The target is an archaeal metallochaperone.

Target sequence: MEERKVKLRIYGMTCDDCVRTVSRGLKNQEGVRDVKVSLKDGIGEVEFDPTKVSPEGLLKNKVFEKPSHYKATLMEQ

Starting nanobody (VHH), numbered sequentially along the chain: QLQLVESGGGLVQAGGSMRLSCAASRNIEFFTVGWHRQAPGKQRELVAKIHFDYTDYADSVKGRFTISRDNTKNTVYLQMNSLKVEDTAVYYCAAYDHFDGREYWGQGTQVTVSS

Backbone model:
Amino acid sequence: MEERKVKLRIYGMTCDDCVRTVSRGLKNQEGVRDVKVSLKDGIGEVEFDPTKVSPEGLLKNKVFEKPSHYKATLMEQ
Amino acid sequence: QLQLVESGGGLVQAGGSMRLSCAASRNIEFFTVGWHRQAPGKQRELVAKIHFDYTDYADSVKGRFTISRDNTKNTVYLQMNSLKVEDTAVYYCAAYDHFDGREYWGQGTQVTVSS
């Protein structure tokens, strides 16, 4: 079983409740093992099982889709 | 759209207990949900709030009130113990959607504490 990490640039977070919301949304996604979100840097580091979810699949999380005001992009690998 | 309906209010003697319920028409797992109260002639004040496992309380109710949630029932509770006459107010449930910034309010339920 493999483990992979990616960094996401996350837009729209302005407070600790925003961080909690994004973190919980990502943690709820199948295949996600750990999430660390920095409000100051606007970065989320996601550890996941690559057999269950892709980096592109992380961007399709409901916390990043309409009507949510949060957006994310993949950072360089 | 989100509908919130409060229940459980009524008349209770000082020192007694009462549990309020706030039922939501859909899943509120990601919302911040709070209980507010407004006594006659006073401003509405936050009593307690819950977001995921994080809770916060007004100083006037700490140790006496407990907010909790049951996501399988889309319901948030306020357990009120050791009630005092000054707890008499209309209690409102409010929910804040962190996805789009919208705020929803119930119609309120009266709590009257008699000595």
């Amino acid at each position: 079983m493999e483990e992979r990490k990616v960094k996401l640039r996350i837009y729209g977070m302005t407070c600790d409740d925003c961080v909690r919301t994004v973190s919980r949304g990502l943690k709820n996604q199948e295949g996600v093992r750990d999430v660390k979100v920095s409000l100051k840097d606007g970065i989320g580091e996601v550890e996941f099982d690559p057999t269950k979810v892709s980096p592109e699949g992380l961007l399709k999380n409901k916390v990043f889709e309409k009507p949510s005001h949060y957006k994310a992009t993949l950072m360089e690998q | 759209q989100l509908q919130l309906v409060e229940s459980g209010g009524g008349l209770v003697q000082a020192g007694g207990s009462m549990r309020l319920s706030c039922a939501a028409s859909r899943n509120i797992e990601f919302f911040t949900v709070g209980w507010h109260r407004q006594a006659p002639g006073k401003q509405r004040e936050l009593v307690a709030k819950i977001h995921f496992d994080y809770t916060d309380y007004a100083d006037s109710v700490k140790g006496r009130f407990t907010i909790s949630r049951d996501n399988t029932k889309n319901t948030v509770y306020l357990q009120m113990n050791s009630l005092k006459v000054e707890d008499t107010a209309v209690y409102y449930c409010a929910a804040y959607d962190h996805f789009d910034g919208r705020e929803y309010w119930g119609q309120g339920t009266q709590v009257t504490v008699s000595s």

Every judgment of binding here comes from evaluating the interface in a predicted structure, so both structures and outcomes are computed, not measured.

## Mutant 1: F30L/D100G

F30L shrinks a CDR1 residue that lies against target T21, R24, G25 and K62, while D100G removes a CDR3 side chain that only grazes target P67 and H69. The pair is predicted to be damaging, and the starting design remains the incumbent. The mutant cannot be placed reliably on the target. Leucine may cover the patch less well, or glycine may loosen the loop, but the two effects cannot be separated.

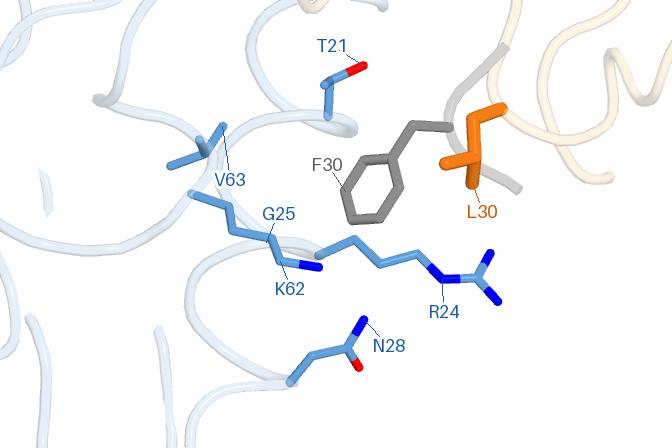
F30L beside target T21, R24, G25 and K62, with the old side chain gray, the new one orange and target residues blue. Dashes in these pictures mark polar contacts in a single prediction; the discussion ignores those that don't recur across predictions.

## Mutant 2: G101Q

G101Q adds a side chain at a CDR3 position with no consistent target contact. The result is a large predicted gain, and this mutant becomes the incumbent. Q101 rests against target H69, probably extending the interface while making the loop less flexible. Elsewhere, binder T32 gains a hydrogen bond to target D17 and binder F99 reaches target K62. Binder F30 loses target T21, and binder H98 loses its backbone hydrogen bond to target Y70.

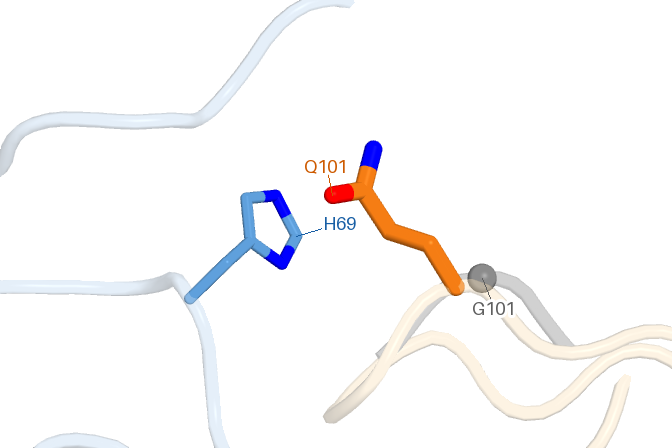
G101Q beside target H69.

## Mutant 3: Y54D/D100T

Y54D replaces a CDR2 ring that leans on target R20, and D100T replaces an aspartate that just brushes target P67. Together they are predicted to be advantageous, and both are carried forward. D54 keeps the contact with R20 and adds a salt bridge, while T100 settles against P67. Binder F30 regains target T21, and binder H51 forms a hydrogen bond to target R20. Charge pairing and closer packing are both plausible contributors, though neither change is tested alone.

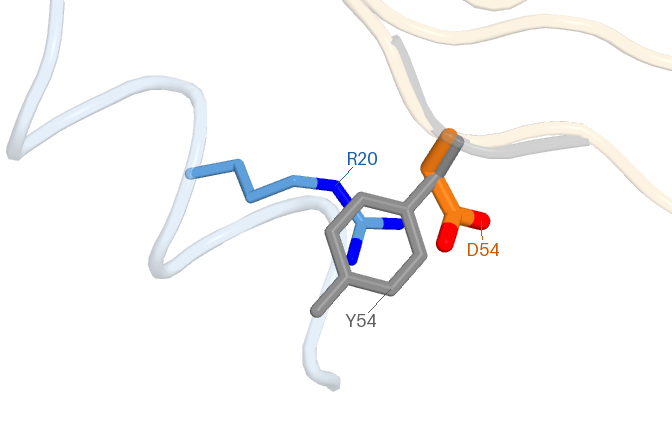
Y54D beside target R20.

## Mutant 4: F52Y

F52Y adds a hydroxyl to the CDR2 ring that sits on the helical target residues R20, T21 and R24. A large predicted loss follows, so the incumbent keeps F52. No dependable model of the complex emerges. The site may lack room for the hydroxyl, or a partner for it to hydrogen-bond with.

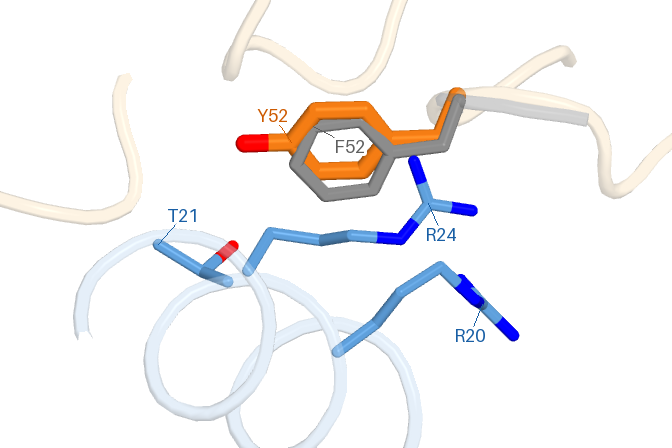
F52Y with target R20, T21 and R24.

## Mutant 5: F99G/Q101G

F99G/Q101G strips two side chains from CDR3. F99 contacts target T21, K62, V63 and S68 and makes backbone hydrogen bonds with target H69, the residue that binder Q101 also touches. This mutant is predicted to be strongly deleterious and is set aside. Its position on the target is uncertain, plausibly because two glycines remove packing surface and free the loop. Since Q101G reverses an earlier gain, the cost of F99G itself is unknown.

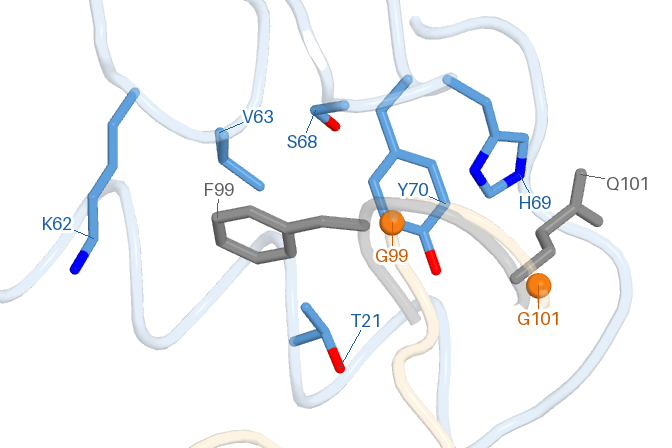
F99G/Q101G laid onto the earlier design's pose, near target T21, K62, V63, S68 and H69.

## Mutant 6: H51K

H51K alters a CDR2 residue that touches target D17 and T21 and hydrogen-bonds to target R20 and T21. The change is predicted to be severely damaging, and the incumbent stands. There is no reliable bound structure to inspect. Although lysine could in principle pair with D17, it probably disrupts the histidine's hydrogen bonds and brings a positive charge too near R20.

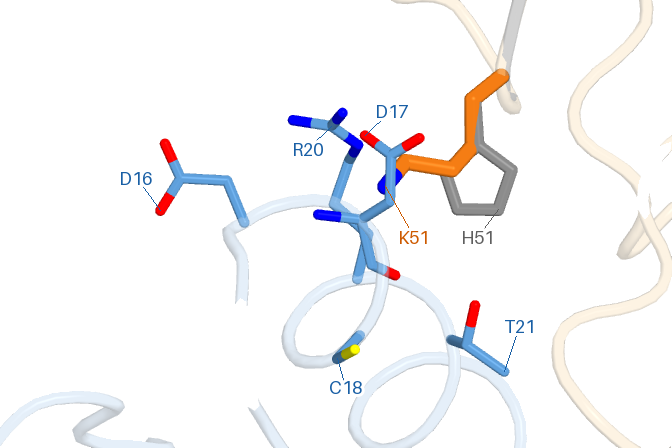
H51K laid onto the earlier design's pose, near target D17, R20 and T21.

## Mutant 7: Q101S

Q101S shortens the binder side chain lying against target H69. It brings a predicted loss, so glutamine stays. Serine makes only glancing contact with H69, although binder H98 recovers its backbone hydrogen bond to target Y70. The shorter side chain seems unable to supply the packing that glutamine provides.

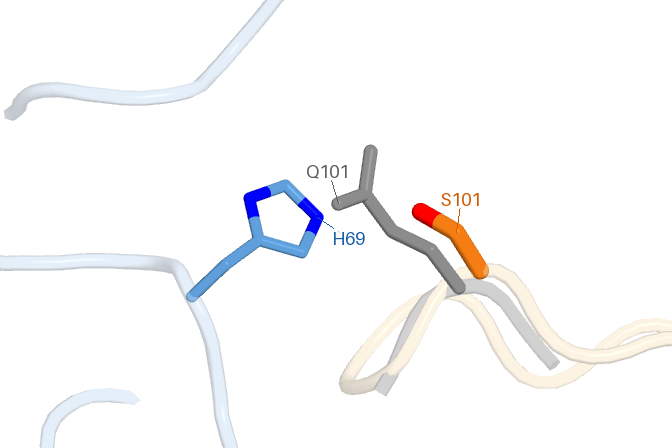
Q101S beside target H69.

## Mutant 8: E29D/F99M

E29D shortens a CDR1 residue that forms a salt bridge with target R24. F99M replaces the CDR3 ring that meets target T21, K62, V63 and S68. The combination is predicted to be beneficial and becomes the incumbent.

D29 has no stable target contact. M99 retains target V63 and S68 and the backbone hydrogen bonds with H69, while trading T21 and K62 for Y70. Binder F30 and H51 also stop packing against target T21. Flexible methionine may fit the target's loop well enough to outweigh the lost salt bridge, but the gain can be assigned only to the pair.

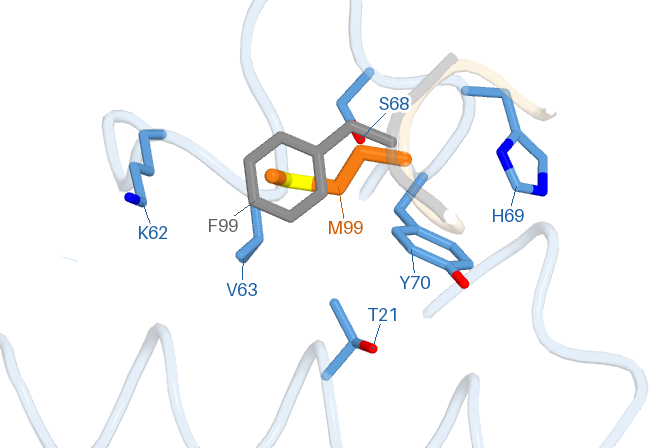
F99M among target T21, K62, V63, S68, H69 and Y70.

## Mutant 9: F52V

F52V puts a small, branched side chain in place of the binder ring covering target R20, T21 and R24. The predicted loss is large, and the change is dropped. Modelling finds no convincing bound arrangement. Valine is hydrophobic but probably too short to span these residues along the helix.

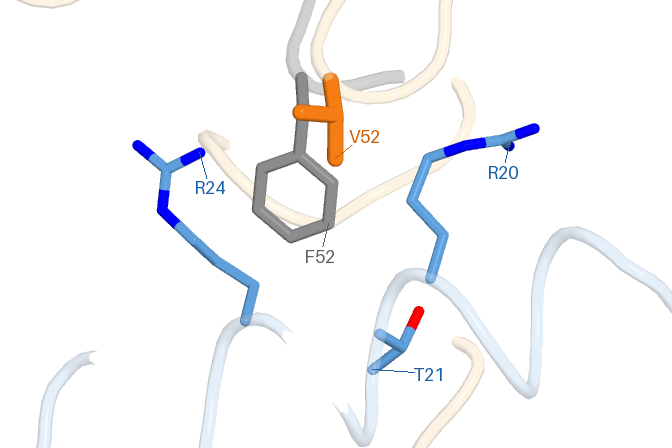
F52V with target R20, T21 and R24.

## Mutant 10: H98K

H98K changes a CDR3 residue that lies against target D17 and makes backbone hydrogen bonds to target H69 and Y70. Lysine is predicted to be highly deleterious here, so H98 remains. The mutant has no well-defined placement. A nearby aspartate does not appear sufficient to favor lysine, perhaps because the compact histidine ring helps position the backbone for those bonds.

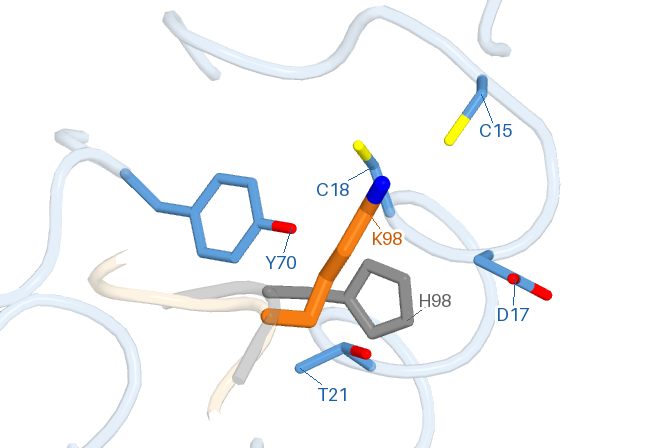
H98K near target C15, D17, C18, T21 and Y70.

## Mutant 11: M99A/Q101G

M99A trims the binder side chain that contacts target V63, S68 and Y70, and Q101G removes the one on target H69. The outcome is a large predicted loss, leaving the incumbent in place. The complex cannot be modelled with confidence. Alanine can still make backbone hydrogen bonds, which suggests that side-chain packing or loop stiffness also matters, though Q101G alone might account for the result.

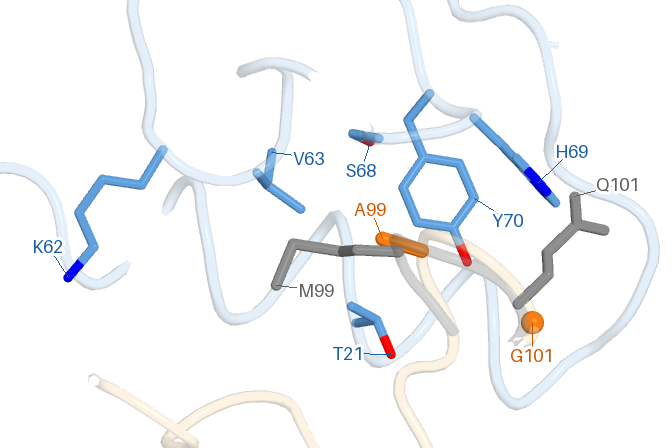
M99A/Q101G near target V63, S68, H69 and Y70.

## Mutant 12: H51Q

H51Q substitutes an amide for the binder histidine, which at this stage touches target D17 and R20 and hydrogen-bonds to R20 and T21. The change is predicted to be advantageous and joins the incumbent. Q51 keeps both packing contacts and the bond to T21, and exchanges the bond to R20 for one to the backbone of D17. Binder F30 again reaches target T21. Glutamine probably suits this site because it can both donate and accept hydrogen bonds without lysine's charge.

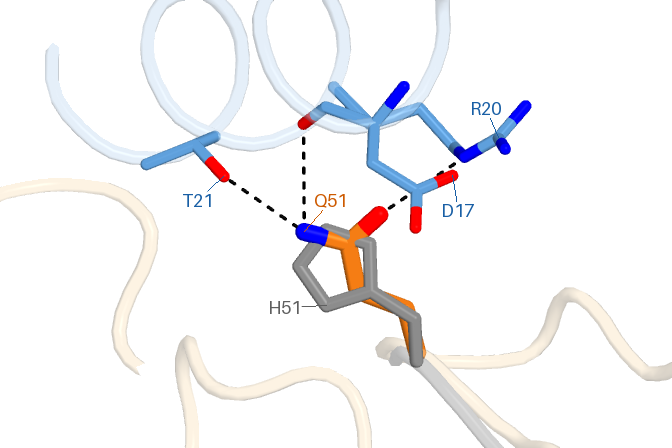
H51Q with target D17, R20 and T21.

## Mutant 13: F30D

F30D places a carboxylate where the binder's ring covers target T21, R24, G25 and K62. It is predicted to be very damaging and is not kept. D30 only skims T21 and K62, and a new salt bridge between binder K49 and target D17 does not compensate. Despite its arginine and lysine, this patch seems to favor a broad nonpolar surface over a small opposite charge.

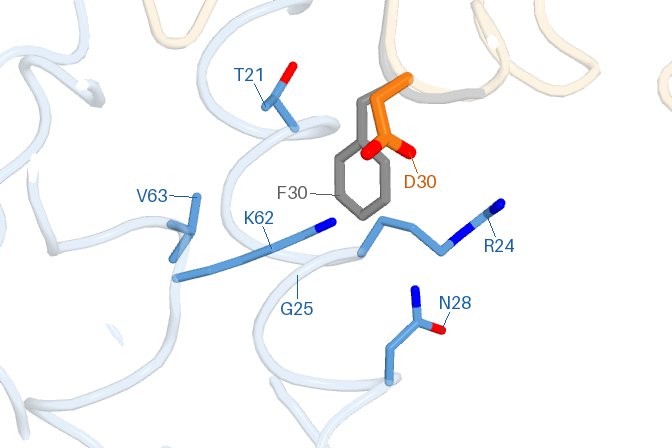
F30D near target T21, R24, G25 and K62.

## Mutant 14: F52H

F52H swaps the binder phenylalanine on target R20, T21 and R24 for a smaller, more polar ring. With a large predicted loss, the mutant does not displace the incumbent. No trustworthy binding geometry is found. Aromatic character alone appears insufficient, as the tyrosine mutant also suggests.

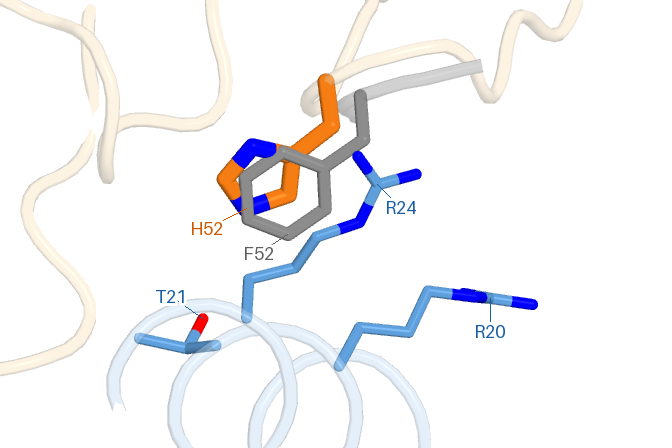
F52H with target R20, T21 and R24.

## Mutant 15: Q101H

Q101H introduces a ring in place of the binder glutamine resting on target H69. The change is predicted to be deleterious, and Q101 is retained. H101 both touches H69 and hydrogen-bonds to it, while binder H98 gains a hydrogen bond to target D17 and loses contact with target T21. These contacts do not readily explain the loss.

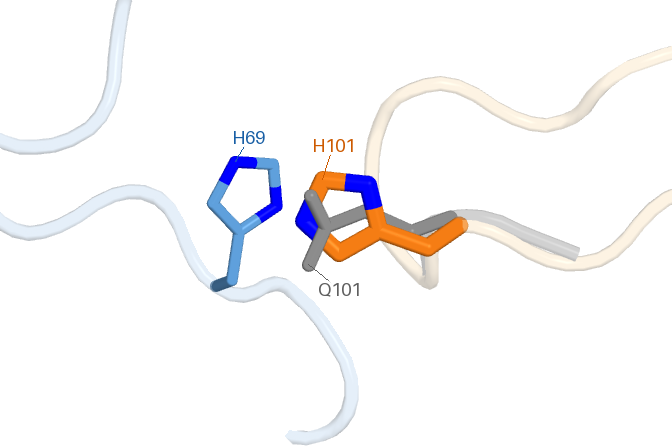
Q101H beside target H69.

## Mutant 16: F52Q

F52Q replaces the binder ring on target R20, T21 and R24 with a flexible amide. This is predicted to be strongly damaging, and the incumbent is unchanged. Where the mutant would sit is unresolved. Taken with tyrosine, valine and histidine, the result suggests that the site needs phenylalanine's combination of size, flatness and nonpolar character.

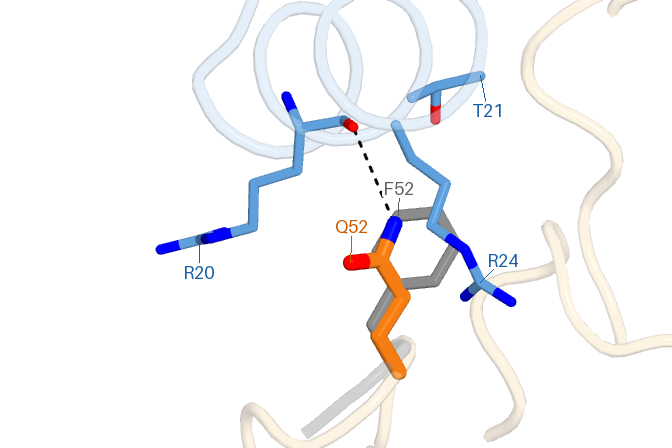
F52Q with target R20, T21 and R24.

## What the target favors

The best design is mutant 12, which carries E29D/H51Q/Y54D/F99M/D100T/G101Q. It shows a large predicted gain over the start, and its interface is modelled with confidence.

Final sequence: QLQLVESGGGLVQAGGSMRLSCAASRNIDFFTVGWHRQAPGKQRELVAKIQFDDTDYADSVKGRFTISRDNTKNTVYLQMNSLKVEDTAVYYCAAYDHMTQREYWGQGTQVTVSS

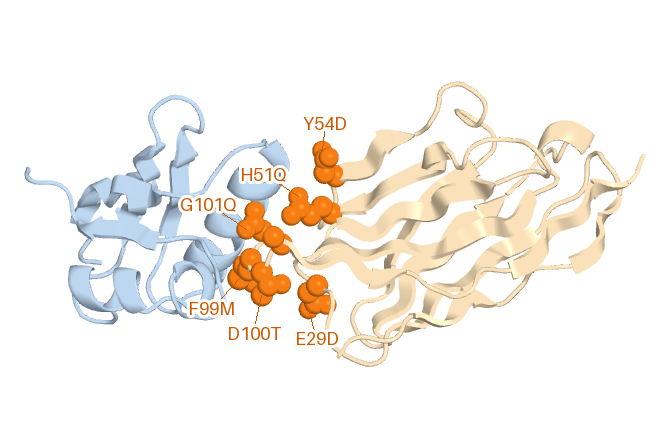
The whole final complex, with the target pale blue, the binder pale orange and side chains that differ from the start as orange spheres.

Along the target helix from D17 to G25, the predictions favor phenylalanine at binder positions 30 and 52, with polar partners alongside. Binder T32 hydrogen-bonds to target D17, neutral Q51 links target D17 and T21, and acidic D54 pairs with target R20.

Against the target loop from P67 to Y70, they favor a CDR3 that makes backbone hydrogen bonds at H98 and M99 and packs through M99, T100 and Q101. Glutamine at 101 is preferred to glycine, serine and histidine. Support for binder D54, M99 and T100 comes only from paired changes, and D29 has no demonstrated benefit of its own.

The predictions argue against aspartate at binder position 30, any of the tested replacements for F52, lysine at 51 or 98, and stripping the side chains from 99 and 101 together. On this surface, an opposite charge or an extra hydrogen bond appears useful only when the existing packing survives.